The target is a ThuA-like domain-containing protein from Actinomycetes: MPPRVLVFTRTTGYRHDSIPDAVAALDGGELPRVTVSEDPADVAACGRYDVVAFVSTTGDVLDARGRDALRSFVEGGGGFTGVHSAAATESSWDWYADLLGARFAGHPEGVQKATVRVDDGHPSTAHLPSSWVFADEWYAFSDVRPGSTLLLDVDESTYRPAGYAMPDPHPQAWCRSVGAGRSWYTALGHSAAAWSDGRFRTHVANGIRWAAGALT

The starting nanobody, numbered sequentially along its chain: EVQLVESGGGLVQPGGSLRLSCAASGFTFKNYAMSWVRQAPGKGLEWIGRIFALGFVRYNPSLKSLVTISRDNSKNTLYLQMNSLRAEDTATYYCAKYGGSNSYSDGLDGYDYWGQGTTVTVSS

Predicted complex (target, then binder):
Amino acid sequence: MPPRVLVFTRTTGYRHDSIPDAVAALDGGELPRVTVSEDPADVAACGRYDVVAFVSTTGDVLDARGRDALRSFVEGGGGFTGVHSAAATESSWDWYADLLGARFAGHPEGVQKATVRVDDGHPSTAHLPSSWVFADEWYAFSDVRPGSTLLLDVDESTYRPAGYAMPDPHPQAWCRSVGAGRSWYTALGHSAAAWSDGRFRTHVANGIRWAAGALT
Amino acid sequence: EVQLVESGGGLVQPGGSLRLSCAASGFTFKNYAMSWVRQAPGKGLEWIGRIFALGFVRYNPSLKSLVTISRDNSKNTLYLQMNSLRAEDTATYYCAKYGGSNSYSDGLDGYDYWGQGTTVTVSS
Repeated sequence: MPPRVLVFTRTTGYRHDSIPDAVAALDGGELPRVTVSEDPADVAACGRYDVVAFVSTTGDVLDARGRDALRSFVEGGGGFTGVHSAAATESSWDWYADLLGARFAGHPEGVQKATVRVDDGHPSTAHLPSSWVFADEWYAFSDVRPGSTLLLDVDESTYRPAGYAMPDPHPQAWCRSVGAGRSWYTALGHSAAAWSDGRFRTHVANGIRWAAGALT
Repeated sequence: EVQLVESGGGLVQPGGSLRLSCAASGFTFKNYAMSWVRQAPGKGLEWIGRIFALGFVRYNPSLKSLVTISRDNSKNTLYLQMNSLRAEDTATYYCAKYGGSNSYSDGLDGYDYWGQGTTVTVSS
């Protein structure tokens, strides 16, 4: 059975113009059982799904019921995925930092071409070249939580990190266990151009499948 | 003087679990990536995985479902959790310290210090 996916795109901060492109890429293609929502009540009812995907969310997007439901769902074995600005979501909720695996710390201005180094030992990366040239807004992170498996990192010599450099490796994607559940995150996905890239689309689709328990 | 001392090895039945420890001293542990490496009897060295200073991990793809690497920087200790052990997991297990921050490889290169090893025997 294909996984039941809630794609949640609510924003209370910056609204990415690419959200419609992300929805079009995910809904109906490699993921045949997608529900798209911006209503926090649908997160409060997340037990109906195998995985909840925060796609380009920003800011405080849940109420107390939604927070409790999401935590119970993931810790009880449900899947979570975050894409791009999902890292800049629910920043006042410390458990969300444990869920995602780090806190958002900013990015240099604009979209920059850079080389991404790829760990090919995961379903979400097995199709990617080991050195992958991609254009995106390159996020930096703080308060990195232990136990995440690194999937992608960006080579800082190939772009201008400005004040947002990190100790090597500078992560851009990872996965982790949270209670009995799986959590998968990618920082990529800022622009419509990113969502037009077939390798990126498969990266996200297989990350969602992995988080749902459908891939090993 | 840099020292790495593995412990926790022993005899375990197939299907069992074991947690190995590596006690580190003589350097600022939290600033260095570390690896686990094993050597089965009569075989070469096999890289298990690496944990970075920030706590991200990277595994040998053939072993990723069997092991979990962790570190406790407050105790200067590296851990290897192994579950569902099989006879082919019988080996001497070593921890190793990377010499620098910029030269990581998935394998056996880049280490400046190794522990003495601890032996795990998986026997029915």

All structures and binding changes here are computed predictions, not measurements.

## Trial 1

Problem: The binder gets tyrosine in place of Phe52 and leucine in place of Val57, both in CDR2. Phe52 rests on target Leu150 and Pro169, while Val57 touches target Thr149 and forms backbone hydrogen bonds with Ser148 and Leu150. What happens?

Solution: Computed binding goes up, and both substitutions stay. Tyr52 keeps the same partners, while Leu57 retains the backbone bonds and trades target Thr149 for Gly147. Either slightly larger side chain may fit better.

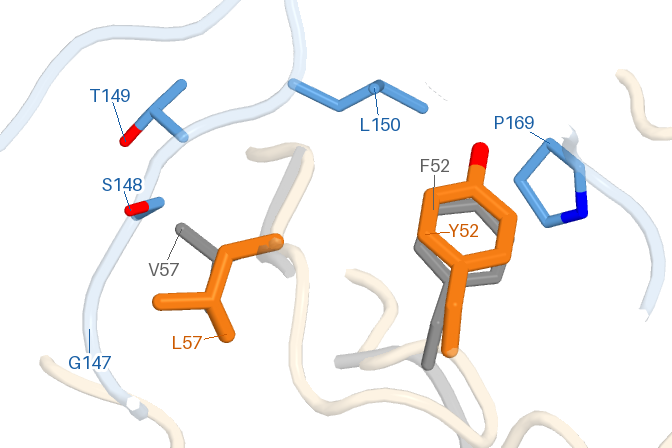
Tyrosine in place of Phe52 and leucine in place of Val57 (old side chains gray, new orange), with target Gly147 to Leu150 and Pro169 (blue). Throughout, dashed lines are the polar contacts of just the one model drawn; the discussion ignores those that don't recur across predictions.

## Trial 2

Problem: What comes of serine in place of Ala53 in CDR2, with asparagine in place of Tyr98, glutamate in place of Asp109 and phenylalanine in place of Tyr111 in CDR3? None of the old residues steadily touches the target.

Solution: The variant outperforms in silico and becomes the best design so far. Only Ser53 reaches the target, grazing Pro167. The binder's Tyr104 gains contacts with target Arg117, Val118 and Asp119, while its Arg58 stops packing against Asp119. CDR3 may have settled differently.

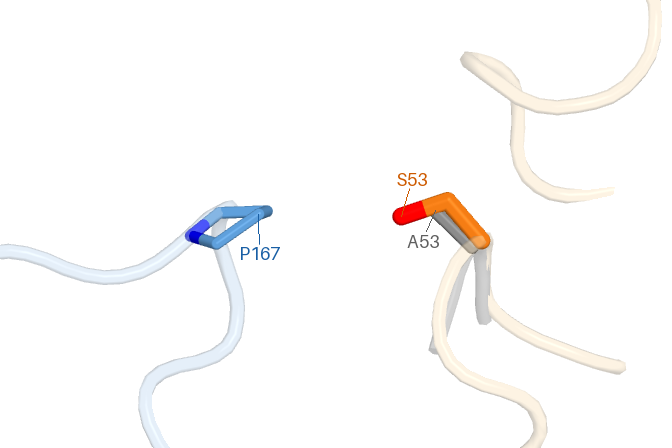
Serine in place of Ala53, with target Pro167.

## Trial 3

Problem: Binder Ser53 grazes target Pro167, and binder Leu57 lies against target Gly147. How do lysine in place of Ser53 and histidine in place of Leu57 fare?

Solution: They are predicted to weaken binding greatly and are dropped. Lys53 meets target Pro167 and His57 keeps the backbone bonds, but binder Tyr104 loses target Val118, Asp119 and Leu150, which may explain the cost.

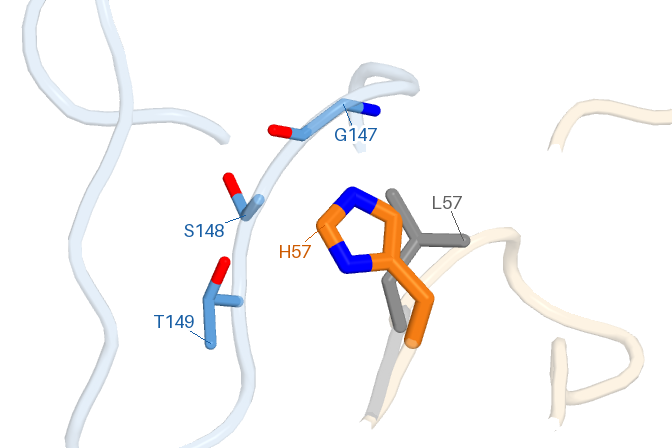
Histidine in place of Leu57, with target Gly147, Ser148 and Thr149.

## Trial 4

Problem: Binder Phe56 occupies a largely hydrophobic pocket of target Val144, Ser148, Leu150, Pro171 and Trp174. The binder's Ser101 touches target Asp168, and its Tyr104 hydrogen-bonds to target Asp153. What follows from leucine in place of Phe56, tyrosine in place of Ser101, and phenylalanine in place of both Leu57 and Tyr104?

Solution: Computed binding goes down, so nothing is kept. The packing partners persist, but Phe104 lacks the hydroxyl that bonded to target Asp153, and Leu56 may fill the pocket less fully.

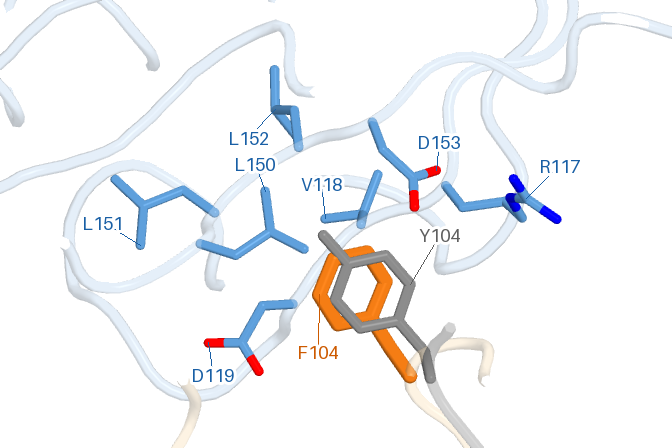
Phenylalanine in place of Tyr104, with target Arg117, Asp119 and Asp153.

## Trial 5

Problem: What about tryptophan in place of Ser53, beside target Pro167, and isoleucine in place of Tyr104, the partner of target Asp153?

Solution: The pair underperforms badly in silico and is discarded. No reliable binding arrangement emerges, so crowding at 53 and a lost hydrogen bond at 104 are only guesses.

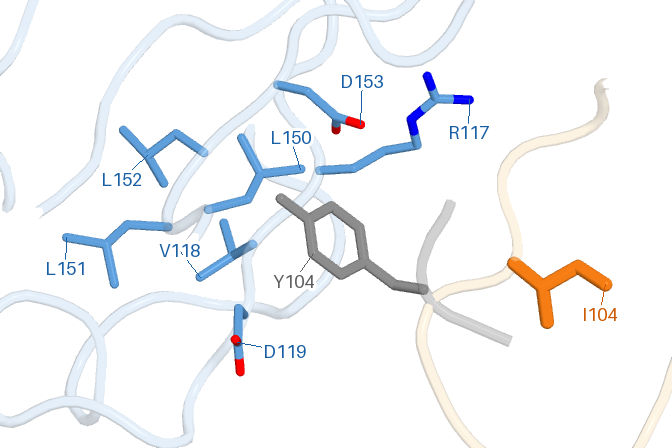
Isoleucine in place of Tyr104, with target Arg117, Leu150 and Asp153.

## Trial 6

Problem: Binder Gly55 skims target Gly147 and Ser148, and binder Ser103 skims target Arg117, Asp153, Asp168 and Pro169. What do glutamine in place of Gly55 and phenylalanine in place of Ser103 do?

Solution: They are predicted to impair binding severely, and neither stays. The binder cannot be placed with confidence; perhaps these spots have little room for larger side chains.

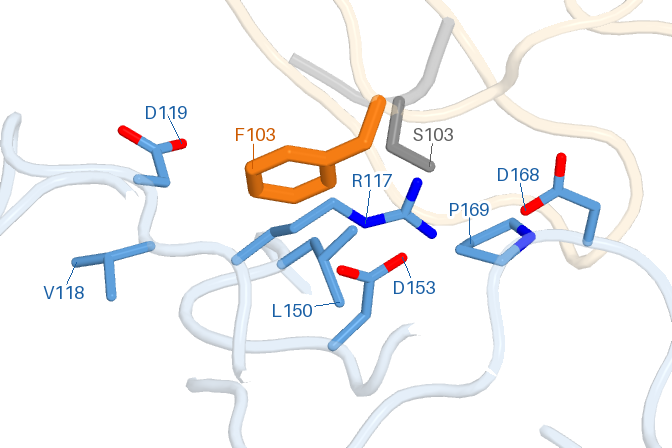
Phenylalanine in place of Ser103, with target Arg117, Asp153, Asp168 and Pro169.

## Trial 7

Problem: This trial puts serine in place of Gly55, near target Ser148, and tyrosine in place of Phe56, in the pocket. How are the added hydroxyls received?

Solution: Computed binding falls sharply, and the pair is dropped. There is no dependable structure to explain why. Burying a hydroxyl may be costly, or the loop may need glycine's flexibility.

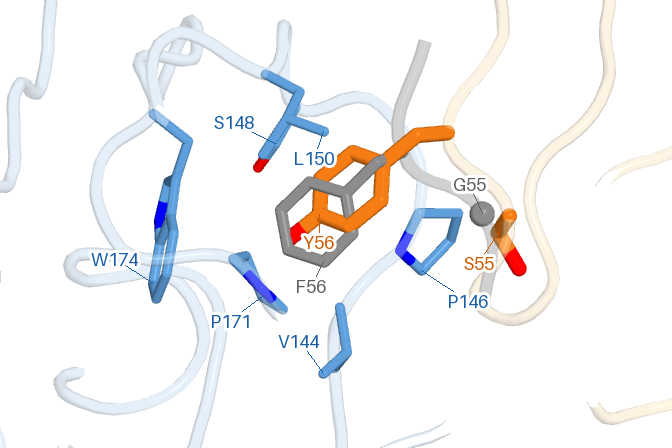
Serine in place of Gly55 and tyrosine in place of Phe56, with target Val144, Pro171 and Trp174.

## Trial 8

Problem: Binder Lys30, in CDR1, has no steady target contact, whereas Tyr52, Leu57 and Tyr104 all meet target Leu150. What results from serine in place of Lys30, aspartate in place of Tyr52, isoleucine in place of Leu57 and glutamine in place of Tyr104?

Solution: The variant is predicted to bind far more weakly and is set aside. Its placement is uncertain, but trading two rings for small polar groups plausibly sacrifices packing.

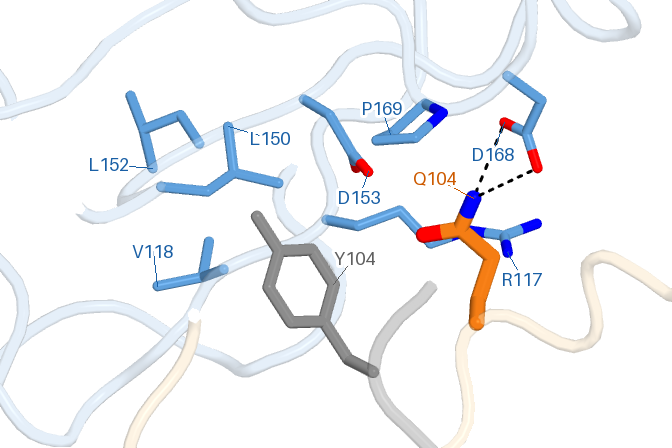
Glutamine in place of Tyr104, with target Arg117, Leu150 and Asp153.

## Trial 9

Problem: The binder takes isoleucine in place of Phe29 in CDR1 and proline in place of Gly107 in CDR3. Neither old residue has a steady target contact. What is the effect?

Solution: The pair is predicted to strengthen binding and joins the best design so far. Neither new residue settles on the target, although binder Arg58 packs against target Asp119 again and binder Tyr104 leaves target Leu150. These contacts do not clearly explain the gain; proline may stiffen CDR3.

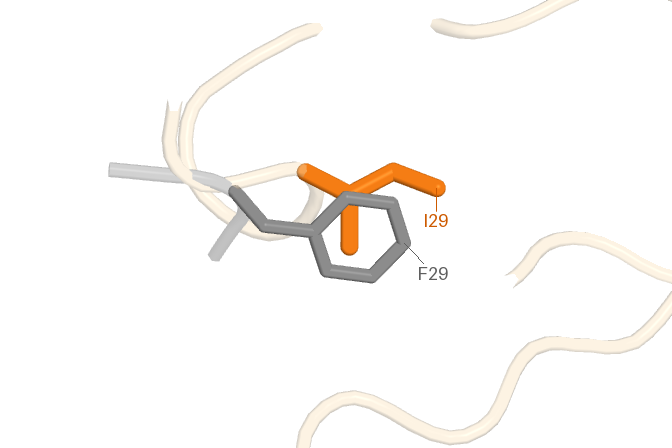
Isoleucine in place of Phe29, with no target residue close enough to draw.

## Trial 10

Problem: Binder Leu57 lies against target Gly147 and Ser148, and binder Tyr104 against target Arg117, Asp119 and Asp153. How do phenylalanine in place of Leu57 and threonine in place of Tyr104 compare?

Solution: They underperform in silico and are not kept. Phe57 holds the backbone bonds, but Thr104, probably too short, has no lasting contact. A new salt bridge from binder Arg58 to target Asp153 apparently does not compensate.

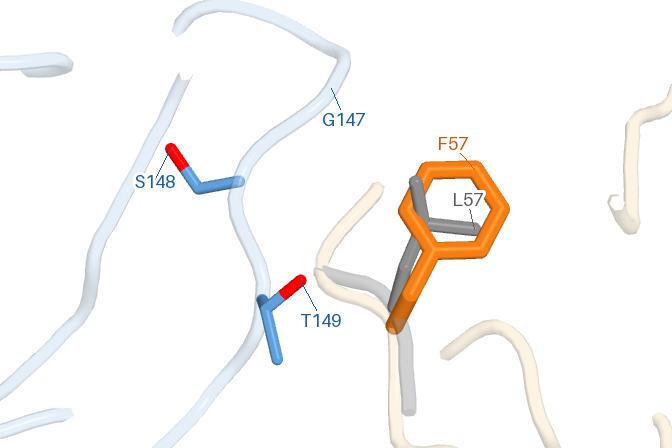
Phenylalanine in place of Leu57, with target Gly147, Ser148 and Thr149.

## Trial 11

Problem: Binder Phe56 fills the pocket, and binder Asn102 hydrogen-bonds to target Asp168. What if they swap, with asparagine in place of Phe56 and phenylalanine in place of Asn102?

Solution: Computed binding goes down steeply, and the swap is rejected. The binder docks differently, with Phe102 in the pocket and Asn56 hydrogen-bonded to target Asp153 and Asp168. This suggests that the pocket attracts a phenyl ring, but that filling it is not enough.

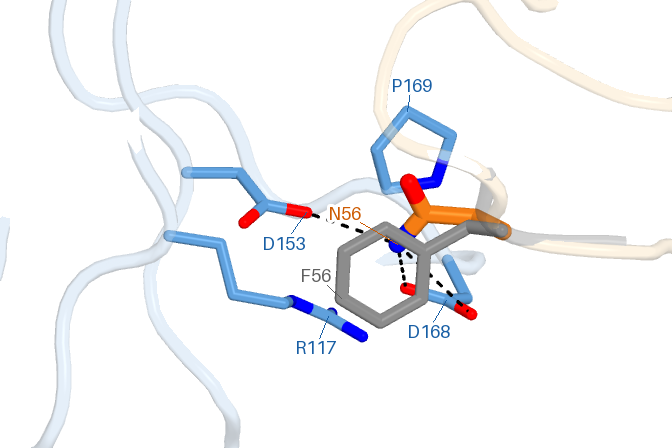
Asparagine in place of Phe56, with the old binder overlaid on the new pose beside target Asp153, Asp168 and Pro169.

## Trial 12

Problem: Binder Arg58 forms a salt bridge with target Asp119, and the rings at 52, 56 and 104 all lie against the target. What happens with lysine in place of Arg58 and tryptophan in place of each of Tyr52, Phe56 and Tyr104?

Solution: This variant is predicted to bind much more weakly and is discarded. Trp52 and Trp104 keep the old partners, but Lys58 loses the salt bridge and Trp56 exchanges target Leu150 for Pro169. Either change could contribute.

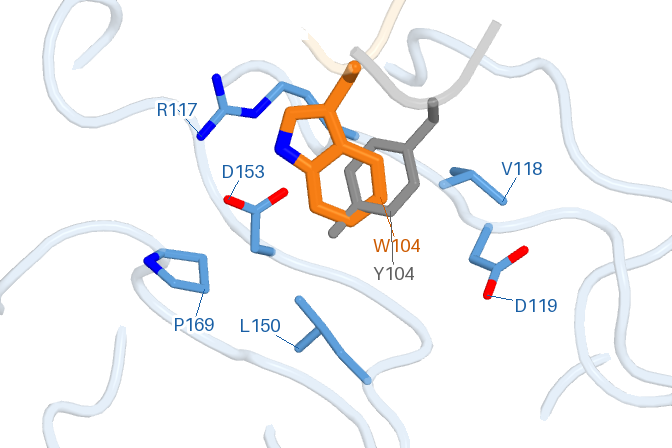
Tryptophan in place of Tyr104, with target Arg117, Asp119 and Asp153.

## Trial 13

Problem: The binder gets tryptophan in place of Phe56, leucine in place of Arg58, and isoleucine in place of both Leu57 and Tyr104. The old residues supply the pocket ring, the backbone bonds and the links to target Asp119 and Asp153. How does this more hydrophobic surface do?

Solution: It underperforms heavily in silico and is dropped. Much packing remains, but the salt bridge and the hydrogen bond to those aspartates vanish, suggesting that they need polar partners.

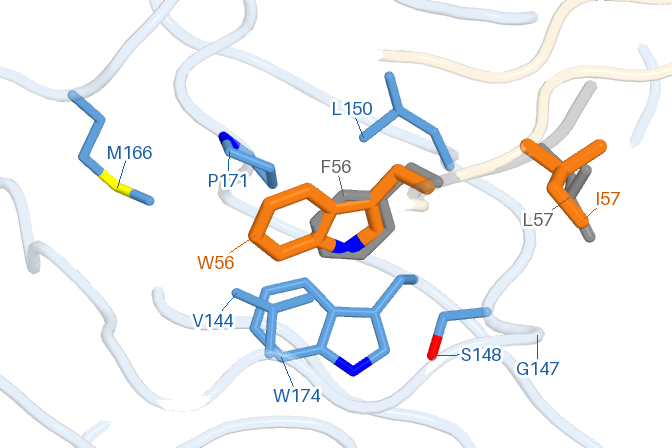
Tryptophan in place of Phe56 and isoleucine in place of Leu57, with target Val144, Gly147 and Trp174.

## Trial 14

Problem: The binder's Tyr52 rests on target Leu150 and Pro169, its Tyr59 brushes Thr149, and its Asn102 and Tyr104 bond to Asp168 and Asp153. What comes of arginine in place of both Tyr52 and Tyr59, aspartate in place of Asn102 and methionine in place of Tyr104?

Solution: The set is predicted to impair binding greatly and is abandoned. No trustworthy complex results. Asp102 might repel target Asp168, and Arg52 might suit its nonpolar patch poorly.

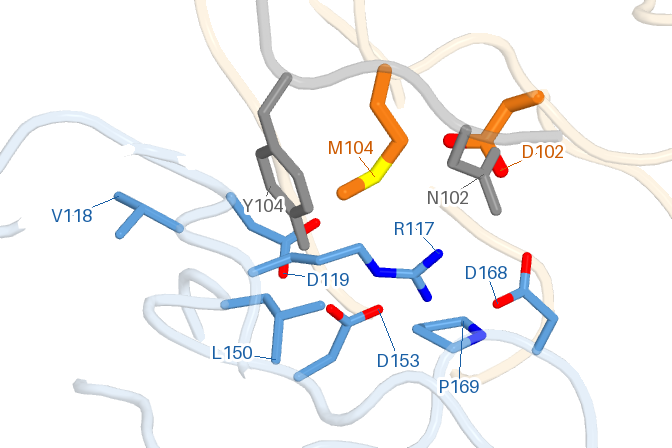
Methionine in place of Tyr104 and aspartate in place of Asn102, with target Asp153 and Asp168.

## Trial 15

Problem: Binder Ser53 grazes target Pro167 and Asp168, and binder Leu57 touches target Gly147 and Ser148. What does restoring the starting residues do, with alanine in place of Ser53 and valine in place of Leu57?

Solution: Computed binding goes down, so serine and leucine remain. The backbone bonds survive, but those other contacts disappear, suggesting that at least one of the two side chains contributes.

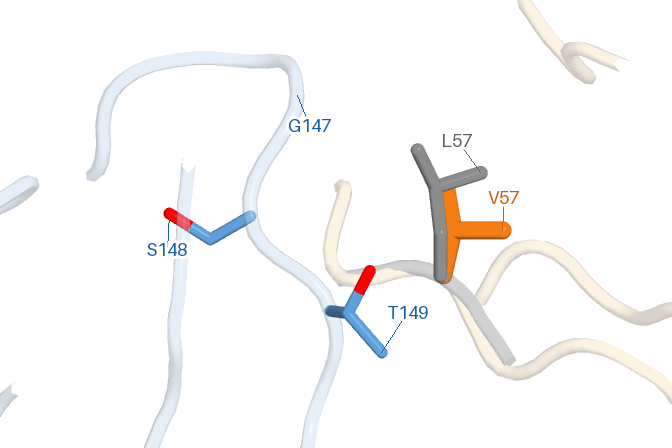
Valine in place of Leu57, with target Gly147, Ser148 and Thr149.

## Trial 16

Problem: How does the binder fare with glutamate in place of Phe56, in the pocket, and arginine in place of Tyr104, against target Arg117, Asp119 and Asp153?

Solution: It is predicted to bind far more weakly, and neither substitution is retained. Its position on the target is unresolved, though burying a charge in the pocket would probably be costly.

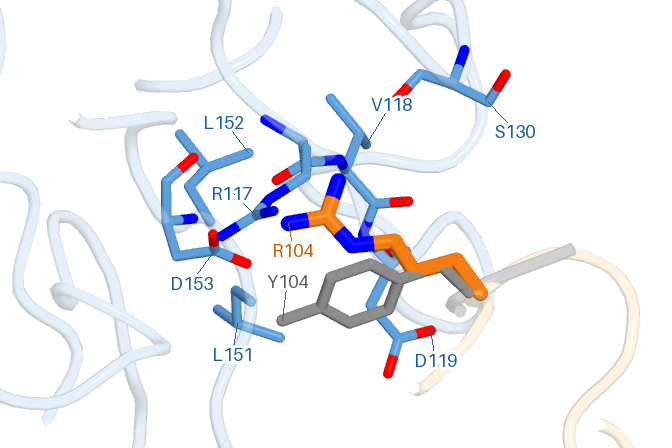
Arginine in place of Tyr104, overlaid on the earlier pose with target Arg117, Asp119 and Asp153.

## Trial 17

Problem: The binder's Ser53 and Gly55 touch the target lightly, while its Arg58 and Tyr104 engage target Asp119 and Asp153. What about tyrosine in place of Ser53, threonine in place of Gly55, tryptophan in place of Arg58 and histidine in place of Tyr104?

Solution: Together they are predicted to weaken binding severely, and all are dropped. Without a credible docked structure, crowding in CDR2 and loss of the salt bridge remain conjectures.

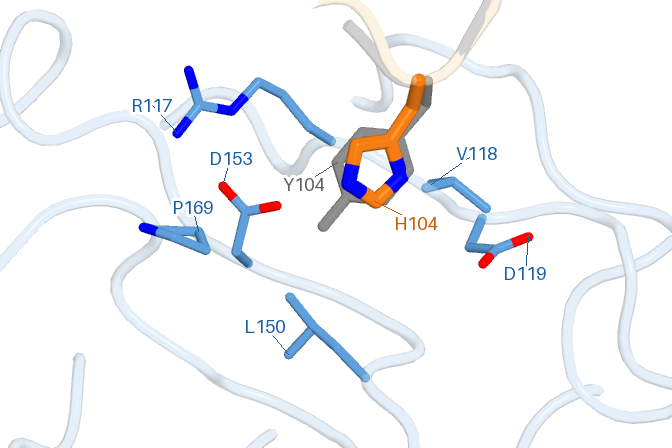
Histidine in place of Tyr104, overlaid on the earlier pose with target Arg117, Asp119 and Asp153.

## Trial 18

Problem: This trial puts threonine in place of Phe56, isoleucine in place of Leu57, tyrosine in place of Arg58 and arginine in place of Tyr104. The old residues span the target's pocket, Gly147, Asp119 and Asp153. Which way does the prediction move?

Solution: Computed binding drops a long way, leaving the best design so far unchanged. No binding mode is clear; an underfilled pocket and a missing salt bridge are possible causes.

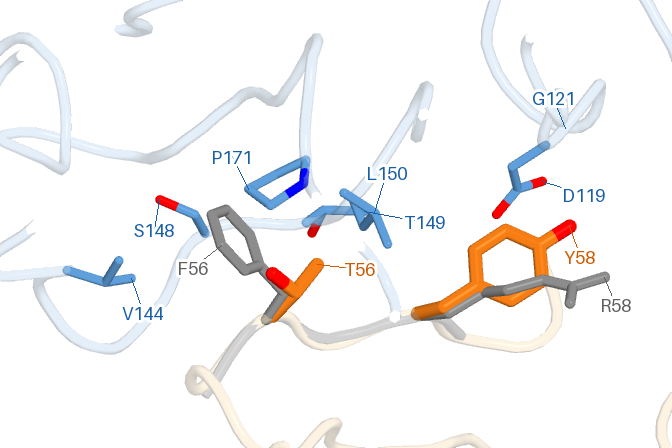
Threonine in place of Phe56 and tyrosine in place of Arg58, overlaid on the earlier pose with target Asp119, Val144 and Leu150.

## What the predictions favor

The overall best design combines trials 1, 2 and 9 and is predicted to bind far more tightly than the start: EVQLVESGGGLVQPGGSLRLSCAASGFTIKNYAMSWVRQAPGKGLEWIGRIYSLGFLRYNPSLKSLVTISRDNSKNTLYLQMNSLRAEDTATYYCAKNGGSNSYSDPLEGFDYWGQGTTVTVSS

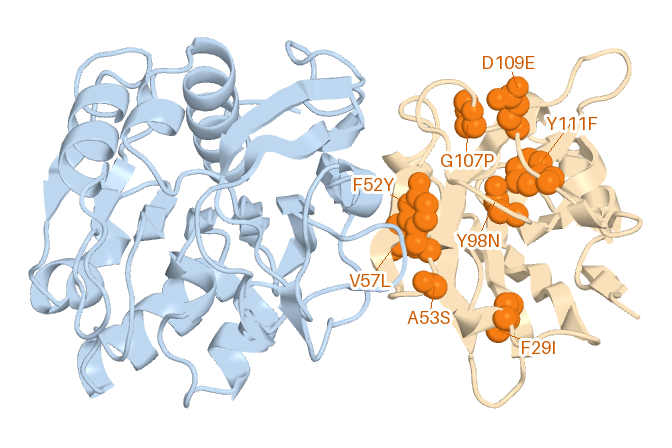
The final complex, with the target pale blue, the binder pale orange and side chains that differ from the start as orange spheres.

The modelled interface is moderately confident, and since substitutions always come in groups, individual roles are inferred. In CDR2, the predictions favor Phe56 in the hydrophobic pocket, Tyr52 on target Leu150 and Pro169, and Leu57 on target Gly147 and Ser148, with its backbone bonded to Ser148 and Leu150. Binder Leu54, never varied, covers target Pro167.

The target's aspartates appear to want polar partners: binder Arg58 for a salt bridge with Asp119, binder Asn102 for a hydrogen bond to Asp168, and binder Tyr104 for both ring packing and a hydrogen bond to Asp153.

The predictions favor conservative substitutions around this core and changes at loop positions outside it. They disfavor combinations that replace Phe56, Arg58 or Tyr104, put a charge at binder position 52, or add bulk at 53, 55 or 103.